# Reshaping a minibinder against a Planctomycetota response regulator

We began with a 64-residue minibinder set against a response regulator from a Planctomycetota bacterium, possibly just one domain of that protein.

The target: MSDSSTQTRSFTILLVEDSPVQQALTRRALEDSSLDADLHVVEDGVSALQYLNREGEFADEGASPRPDIILLDLNMPRMDGHEFLDRLKSNEKLAQIPVTVLTTSTADSDVTASYARGANAFVTKPAEYDKFVDLLNALGQFWAHFVKTPPATSN

The starting design: EEEEEDRKPVATTMFFVKDDEEFRMIKTRIGAKLEELGEDFAFYRESENILKLVLYDDEEEEEQ

Computed backbone of the complex, before any changes:
Amino acid sequence: MSDSSTQTRSFTILLVEDSPVQQALTRRALEDSSLDADLHVVEDGVSALQYLNREGEFADEGASPRPDIILLDLNMPRMDGHEFLDRLKSNEKLAQIPVTVLTTSTADSDVTASYARGANAFVTKPAEYDKFVDLLNALGQFWAHFVKTPPATSN
Amino acid sequence: EEEEEDRKPVATTMFFVKDDEEFRMIKTRIGAKLEELGEDFAFYRESENILKLVLYDDEEEEEQ
Repeated sequence: MSDSSTQTRSFTILLVEDSPVQQALTRRALEDSSLDADLHVVEDGVSALQYLNREGEFADEGASPRPDIILLDLNMPRMDGHEFLDRLKSNEKLAQIPVTVLTTSTADSDVTASYARGANAFVTKPAEYDKFVDLLNALGQFWAHFVKTPPATSN
Repeated sequence: EEEEEDRKPVATTMFFVKDDEEFRMIKTRIGAKLEELGEDFAFYRESENILKLVLYDDEEEEEQ
């Protein structure tokens, strides 16, 4: 059965965030931005790995499209965001997915650890919503650099 | 030209860049977008591989 439903690839984001309030805020900010993004949300690093490995409830590709960008909050109760980064970057197929840490942390140790573990950016979430929207718009310019060079399926 | 201490930082982003070409590209593209959006910002070279972006609170400008 040939798949003729393939459309222009949308900019897929996986948000790894345990706070329902922060999930809703980030979704709203992306919707208010100029980015054309397809947002998928998981609540912790364990669920994020299940999504990326297409396991359990994420086994269907329609429920778990491969993200172009991962937005990662470090303040998660079950799996340390740094542990998630280590697991992600140790998998050759997943290591190429750019990671933007998006967190309330301002700790220098978190910045250093994120850099050492292969994150591409570290963002301290602004408290003001309009700043968050504008920051997401600016980050889209950064993300577009990585997303616009997908591997060709032929050569 | 050193008169930006009045402004309160409200957001910080560290871009982890691999070389000067990427540094320049990110600074130019993100700066252009932030200018278009009317944001008050600055870039700093935090280290060889880290470009720091600071956004400032523009509510204080409205009061003046």

All structures and binding effects here were computed, and none has been tested by experiment.

Residues numbered above 100 belong to the target, and the rest to the binder. The binder's first strand lay alongside a target strand, with Thr12, Met14 and Phe16 making backbone hydrogen bonds to Thr124, Phe122 and Asn120. Its helix crossed the target helix running from Asp134 to His145, while Glu39 and Asp58 formed salt bridges with Lys131. Each trial applied a few swaps to the best design so far, the baseline.

## Trial 1: V10F, A11L, F15W

V10F, A11L and F15W were predicted to destabilize the complex severely. Val10 had rested against the target's Lys131, Ala11 against Pro126, and Phe15 against Leu139 and Phe142. All three side chains grew, so crowding was plausible, but the variant could not be placed reliably enough to tell.

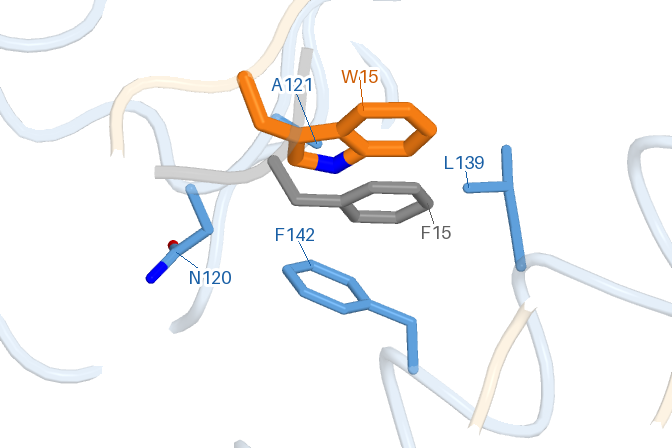
F15W near the target's Leu139 and Phe142, with the old side chain gray, the new one orange and target residues blue. In every panel, a dashed line is a polar contact in that particular model; a bond that most other predictions lack is treated as absent in the text.

## Trial 2: V10K, F16Y, E59T

For V10K, F16Y and E59T, the prediction was a sharply destabilized complex. Lysine at 10 might have repelled the target's Lys131, and tyrosine added a hydroxyl where Phe16 had nestled among Val111, Tyr115 and Phe122. Glu59 had no steady contact. With no trustworthy binding arrangement, these explanations remained guesses.

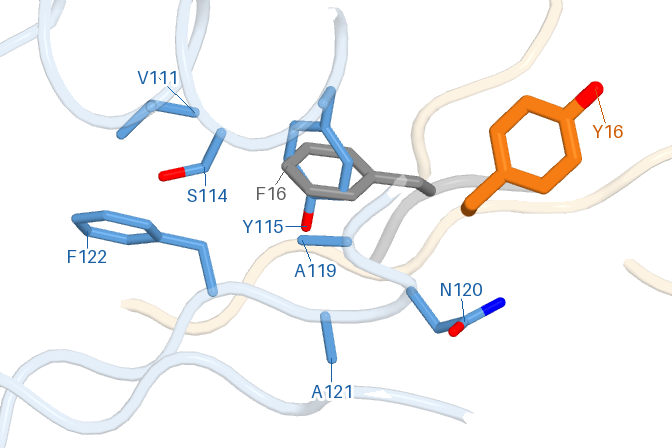
F16Y near the target's Val111, Tyr115 and Phe122.

## Trial 3: T12N, L37Y, Y56E

Together, T12N, L37Y and Y56E were predicted to destabilize the complex. Asn12 preserved the strand pairing, and Tyr37 added a hydrogen bond to the target's Asn137. However, position 56 lost its backbone bond to Lys131, and Glu39 stopped nestling against that lysine, perhaps outweighing the gain.

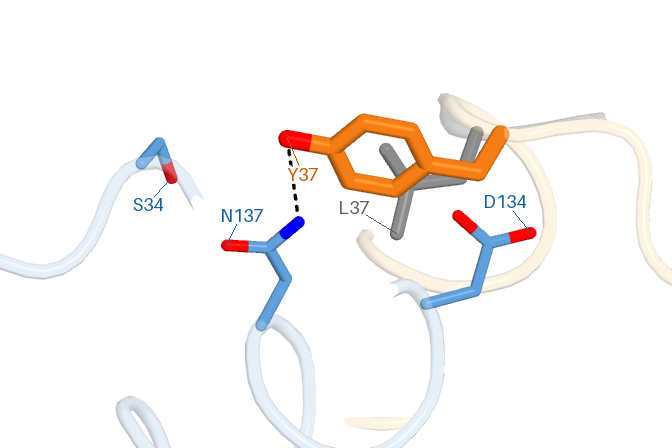
L37Y beside the target's Asp134 and Asn137.

## Trial 4: T13V, M14Y

T13V with M14Y was predicted to stabilize the complex. Valine, shaped like threonine but nonpolar, kept the target's Val123 and also reached Leu135. Tyr14 retained the backbone bond to Phe122 and laid its ring against Val111 and Phe122. Either could have helped by covering hydrophobic surface, and both entered the baseline.

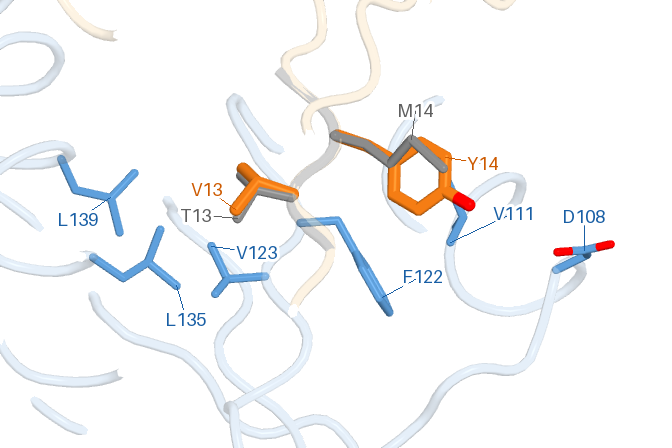
M14Y and T13V with the target's Val111, Phe122, Val123 and Leu135.

## Trial 5: F15L, K33N, L55F

Predicted stability fell with F15L, K33N and L55F. The smaller Leu15 held the target's Phe142 but lost Leu139. Asn33 only grazed Gln141, where lysine had lain along it and Ala138, and Phe55 remained marginal. Leu34 and Leu37 also lost contact, suggesting a looser helix.

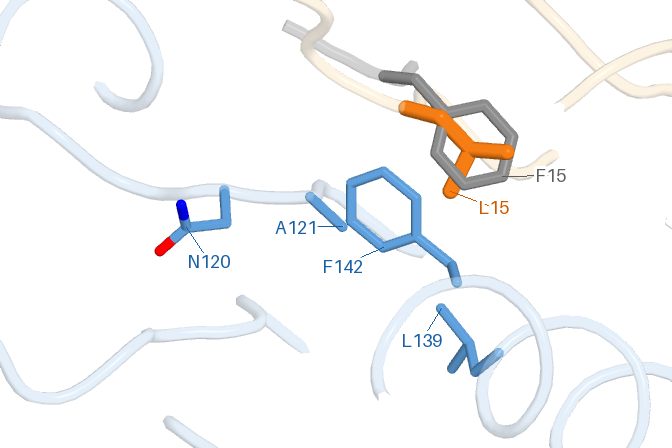
F15L near the target's Leu139 and Phe142.

## Trial 6: Y14N, F16K, L37I

The swaps Y14N, F16K and L37I were expected to destabilize the complex. Strand pairing survived, but both rings were gone. Asn14 traded the target's Val111 for Tyr115, while Lys16 kept only Tyr115 and Asn120 from phenylalanine's broad pocket. Ile37 shifted from Asp134 to Asn137. Uncovering hydrophobic surface was the likely cost.

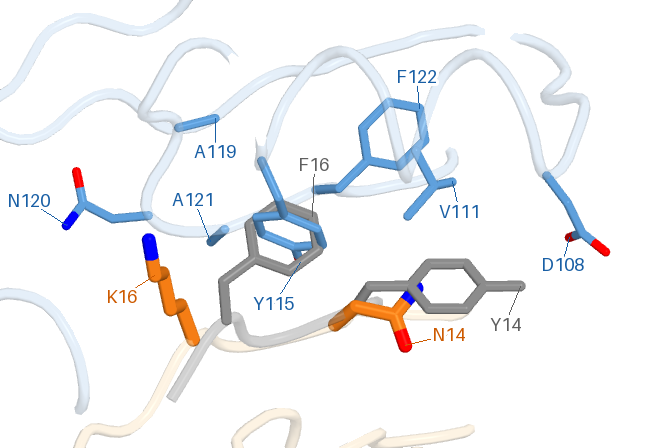
F16K and Y14N near the target's Val111, Tyr115, Asn120 and Phe122.

## Trial 7: F15M, L37F, E39N

A less stable complex was predicted for F15M, L37F and E39N. Like leucine before it, Met15 touched the target's Phe142 but missed Leu139. Phe37 added contact with Asn137. Neutral Asn39 hydrogen-bonded to Asp134, easing a like-charge pairing but giving up the salt bridge to Lys131.

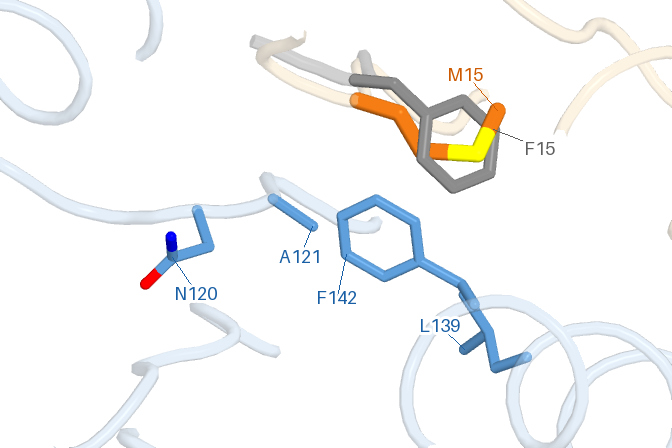
F15M near the target's Leu139 and Phe142.

## Trial 8: I30L, L37R, Y56F

I30L, L37R and Y56F were computed to destabilize the complex. Leu30 added the target's Gln141, Arg37 formed a salt bridge with Asp134, and position 56 still only brushed Lys131. Yet Lys33 and Leu34 both left Ala138, so a close helix fit may have mattered more than the new charge pair.

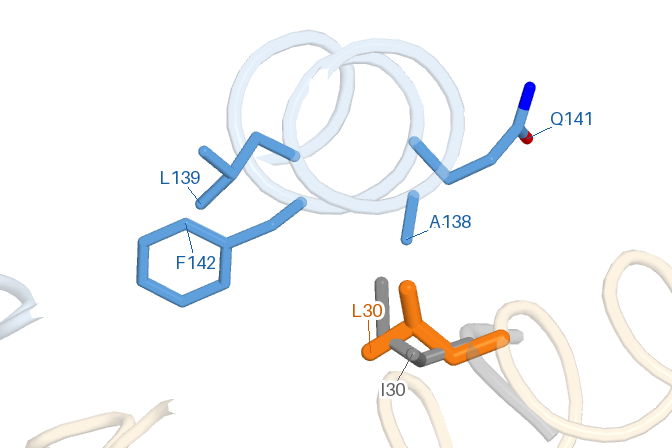
I30L beside the target's Ala138 and Gln141.

## Trial 9: E22L, E39D

E22L and E39D left predicted stability essentially unchanged. Leu22 settled against the target's His145, which glutamate had only skimmed. The shorter Asp39 preserved both the salt bridge to Lys131 and the like-charge pairing with Asp134, suggesting that either acid could serve. Neither swap was kept.

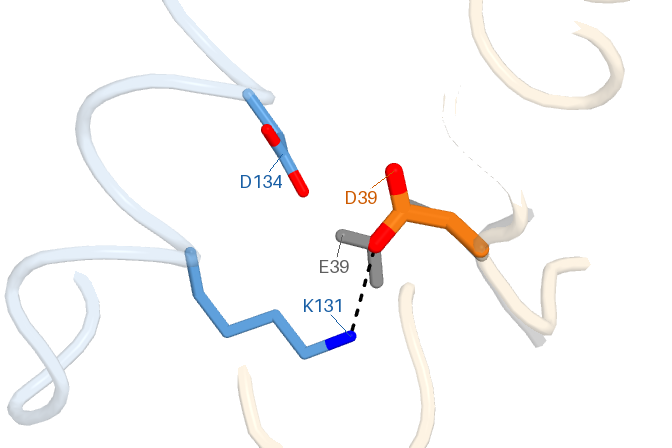
E39D with the target's Lys131 and Asp134.

## Trial 10: T12N, M25L

With T12N and M25L, the complex was predicted to be about as stable as the baseline, which stayed in place. Asn12 maintained the bond to the target's Thr124, which needed only backbone atoms. Leu25 took over methionine's contact with His145, one nonpolar chain standing in for another.

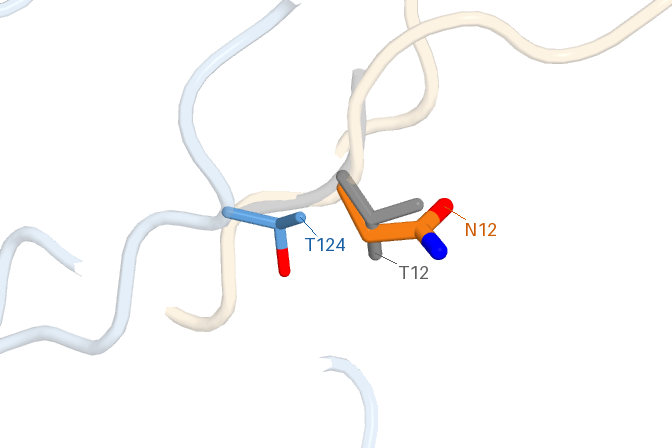
T12N beside the target's Thr124.

## Trial 11: E1N, A11S, E35R

E1N, A11S and E35R were predicted to stabilize the complex. Ser11 stayed against the target's Pro126, and its small hydroxyl added a hydrogen bond to the backbone of Thr124. Elsewhere, Lys33 gained Asn137 and Leu55 gained Lys131. Positions 1 and 35 had no steady target contact, making serine the likeliest contributor, though it was never tested alone. All three were carried forward.

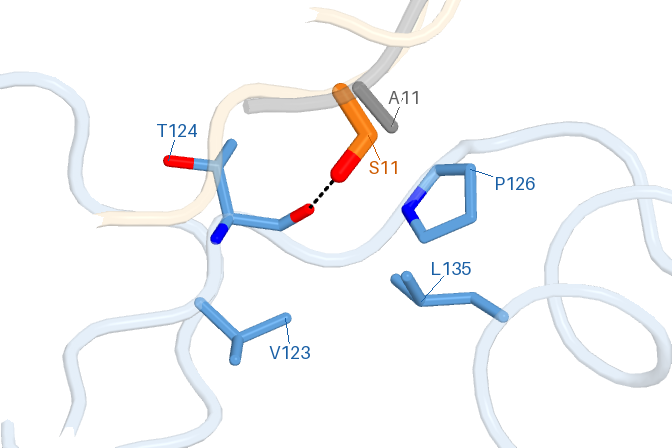
A11S near the target's Thr124 and Pro126.

## Trial 12: K27M, D58T, E61D

K27M, D58T and E61D made little difference to predicted stability and were dropped. Thr58 replaced the salt bridge to the target's Lys131 with a hydrogen bond, apparently an adequate substitute. Positions 27 and 61 stayed clear of the interface.

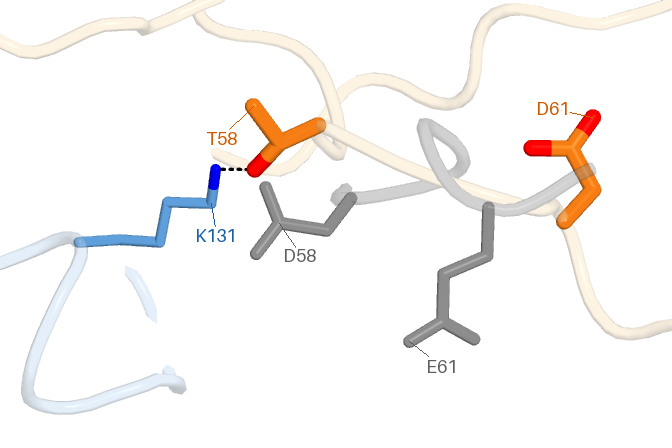
D58T and E61D, with the target's Lys131.

## Trial 13: T12N, I26L, L34H

The combination of T12N, I26L and L34H was predicted to destabilize the complex greatly. Asn12, tolerated earlier, still paired with the target's Thr124, and Leu26 added His145 to its Phe142 contact. His34 stayed on Ala138, but Lys33, Leu37 and Glu39 each lost a contact. A polar ring replacing leucine may have unseated that end of the helix.

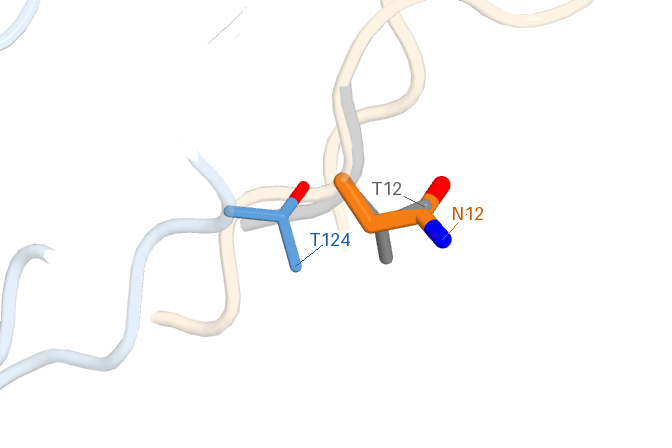
T12N next to the target's Thr124.

## Trial 14: Y14M, F16S, K33L

Y14M, F16S and K33L were expected to leave the complex less stable. Met14 contacted the target's Tyr115 in place of Val111, and little Ser16 reached only Tyr115 and Asn120. Leu33 lost Gln141. Once again the backbone bonds persisted without the rings, and apparently could not make up for them.

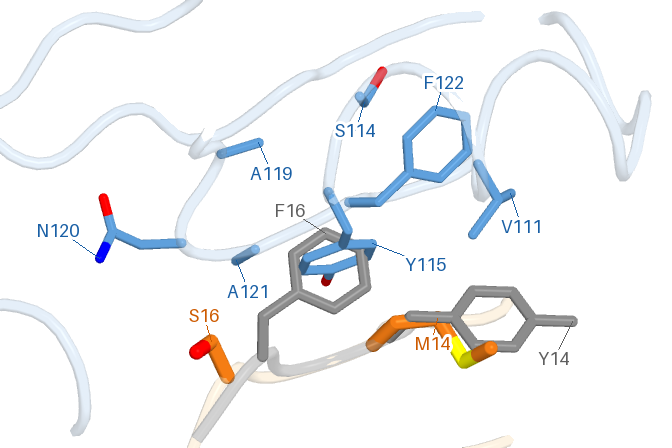
F16S and Y14M near the target's Val111, Tyr115, Asn120 and Phe122.

## Trial 15: F16I, E22K, L34T

Strong destabilization was predicted for F16I, E22K and L34T. Although hydrophobic, Ile16 also kept only the target's Tyr115 and Asn120, suggesting that shape mattered in this pocket. Lys22 lost the hydrogen bond that Glu22 made to His145 in this baseline. Thr34, Ile30 and Lys33 all came away from Ala138, and a new salt bridge from Asp40 to Lys131 did not compensate.

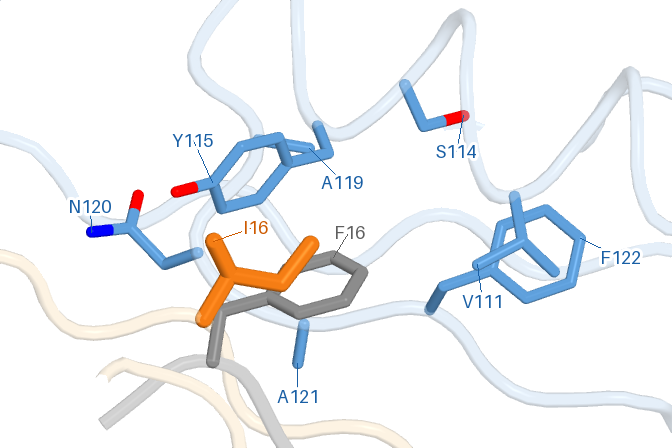
F16I near the target's Val111, Tyr115, Asn120 and Phe122.

## Trial 16: E2V, E61D

E2V and E61D were predicted neither to stabilize nor to destabilize the complex appreciably. Both lay near the binder's ends, without steady target contact before or after. Lys33 slipped off the target's Asn137 at no evident cost, and the baseline stood.

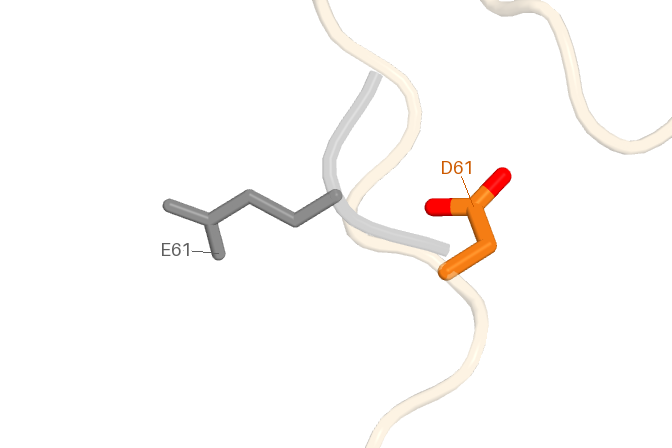
E61D, with the old binder laid onto the new pose and no target residue close enough to draw.

## Trial 17: I30V, S47A, E48P

Predicted stability rose with I30V, S47A and E48P. The contacts did not explain why: Val30 only grazed the target's Ala138, Gln141 and Phe142, where isoleucine had rested on Ala138 and Phe142, and positions 47 and 48 made no steady contact. Proline might have stiffened the binder's loop. All three joined the baseline.

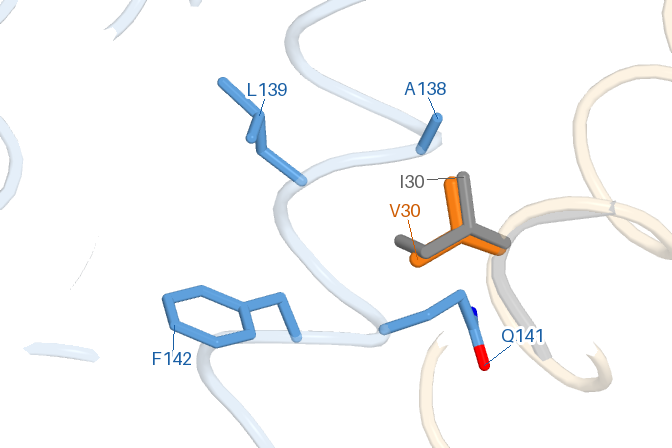
I30V near the target's Ala138, Gln141 and Phe142.

## Trial 18: F16Y, D57S, D58E

F16Y, D57S and D58E were predicted to destabilize the complex. Despite keeping a ring, Tyr16 held only the target's Tyr115 and Asn120, perhaps because the pocket could not accommodate its hydroxyl. Ser57 removed a like-charge pairing with Glu128, but Glu58 introduced another and lost the salt bridge to Lys131.

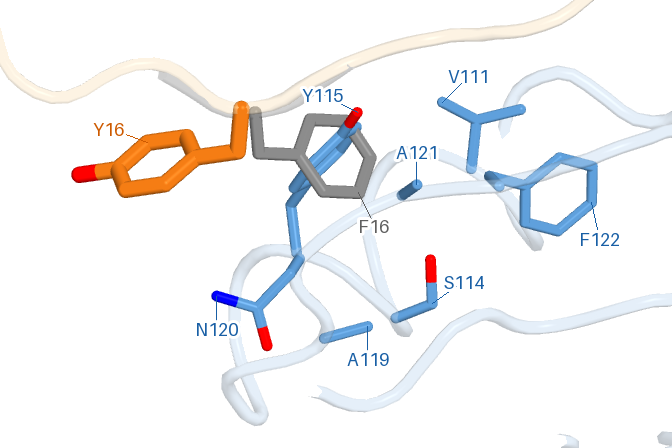
F16Y near the target's Val111, Tyr115, Asn120 and Phe122.

## The resulting design

The best design came from trial 17 and carried E1N, A11S, T13V, M14Y, I30V, E35R, S47A and E48P. It was predicted to form a far more stable complex than the starting design, with a confidently modeled interface.

Its sequence: NEEEEDRKPVSTVYFFVKDDEEFRMIKTRVGAKLRELGEDFAFYREAPNILKLVLYDDEEEEEQ

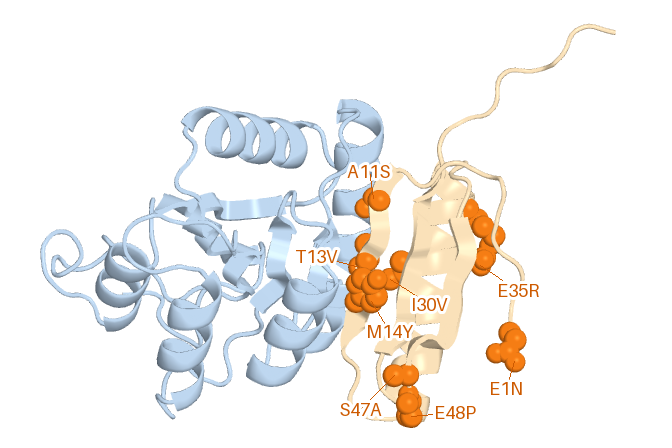
The final complex, with the target pale blue, the binder pale orange and side chains that differ from the start as orange spheres.

## What this target wants from a binder

The predictions favored a strand paired with the target's Asn120, Phe122 and Thr124 and carrying well-fitted hydrophobic side chains. Phe16 filled the pocket around Val111, Tyr115 and Phe122, and no replacement tried reproduced that fit. Phe15 spanned Leu139 and Phe142, whereas leucine and methionine missed Leu139. Tyr14 and Val13 extended the nonpolar contact, and a small hydrogen-bonding Ser11 suited the strand's edge.

Along the helix, the models favored Leu34 against the target's Ala138, the long Lys33 reaching Gln141, Leu37 beside Asp134, and nonpolar residues at 25 and 26 facing His145 and Phe142. Near Lys131, they favored an acid at 39 and either aspartate or threonine at 58.

Since swaps always came in groups, these preferences are inferences. The predictions argued against enlarging several strand residues at once, removing the rings at 14 to 16, making position 34 polar, bringing an acid at 58 toward Glu128, and gaining a polar bond at the expense of the helix's close fit.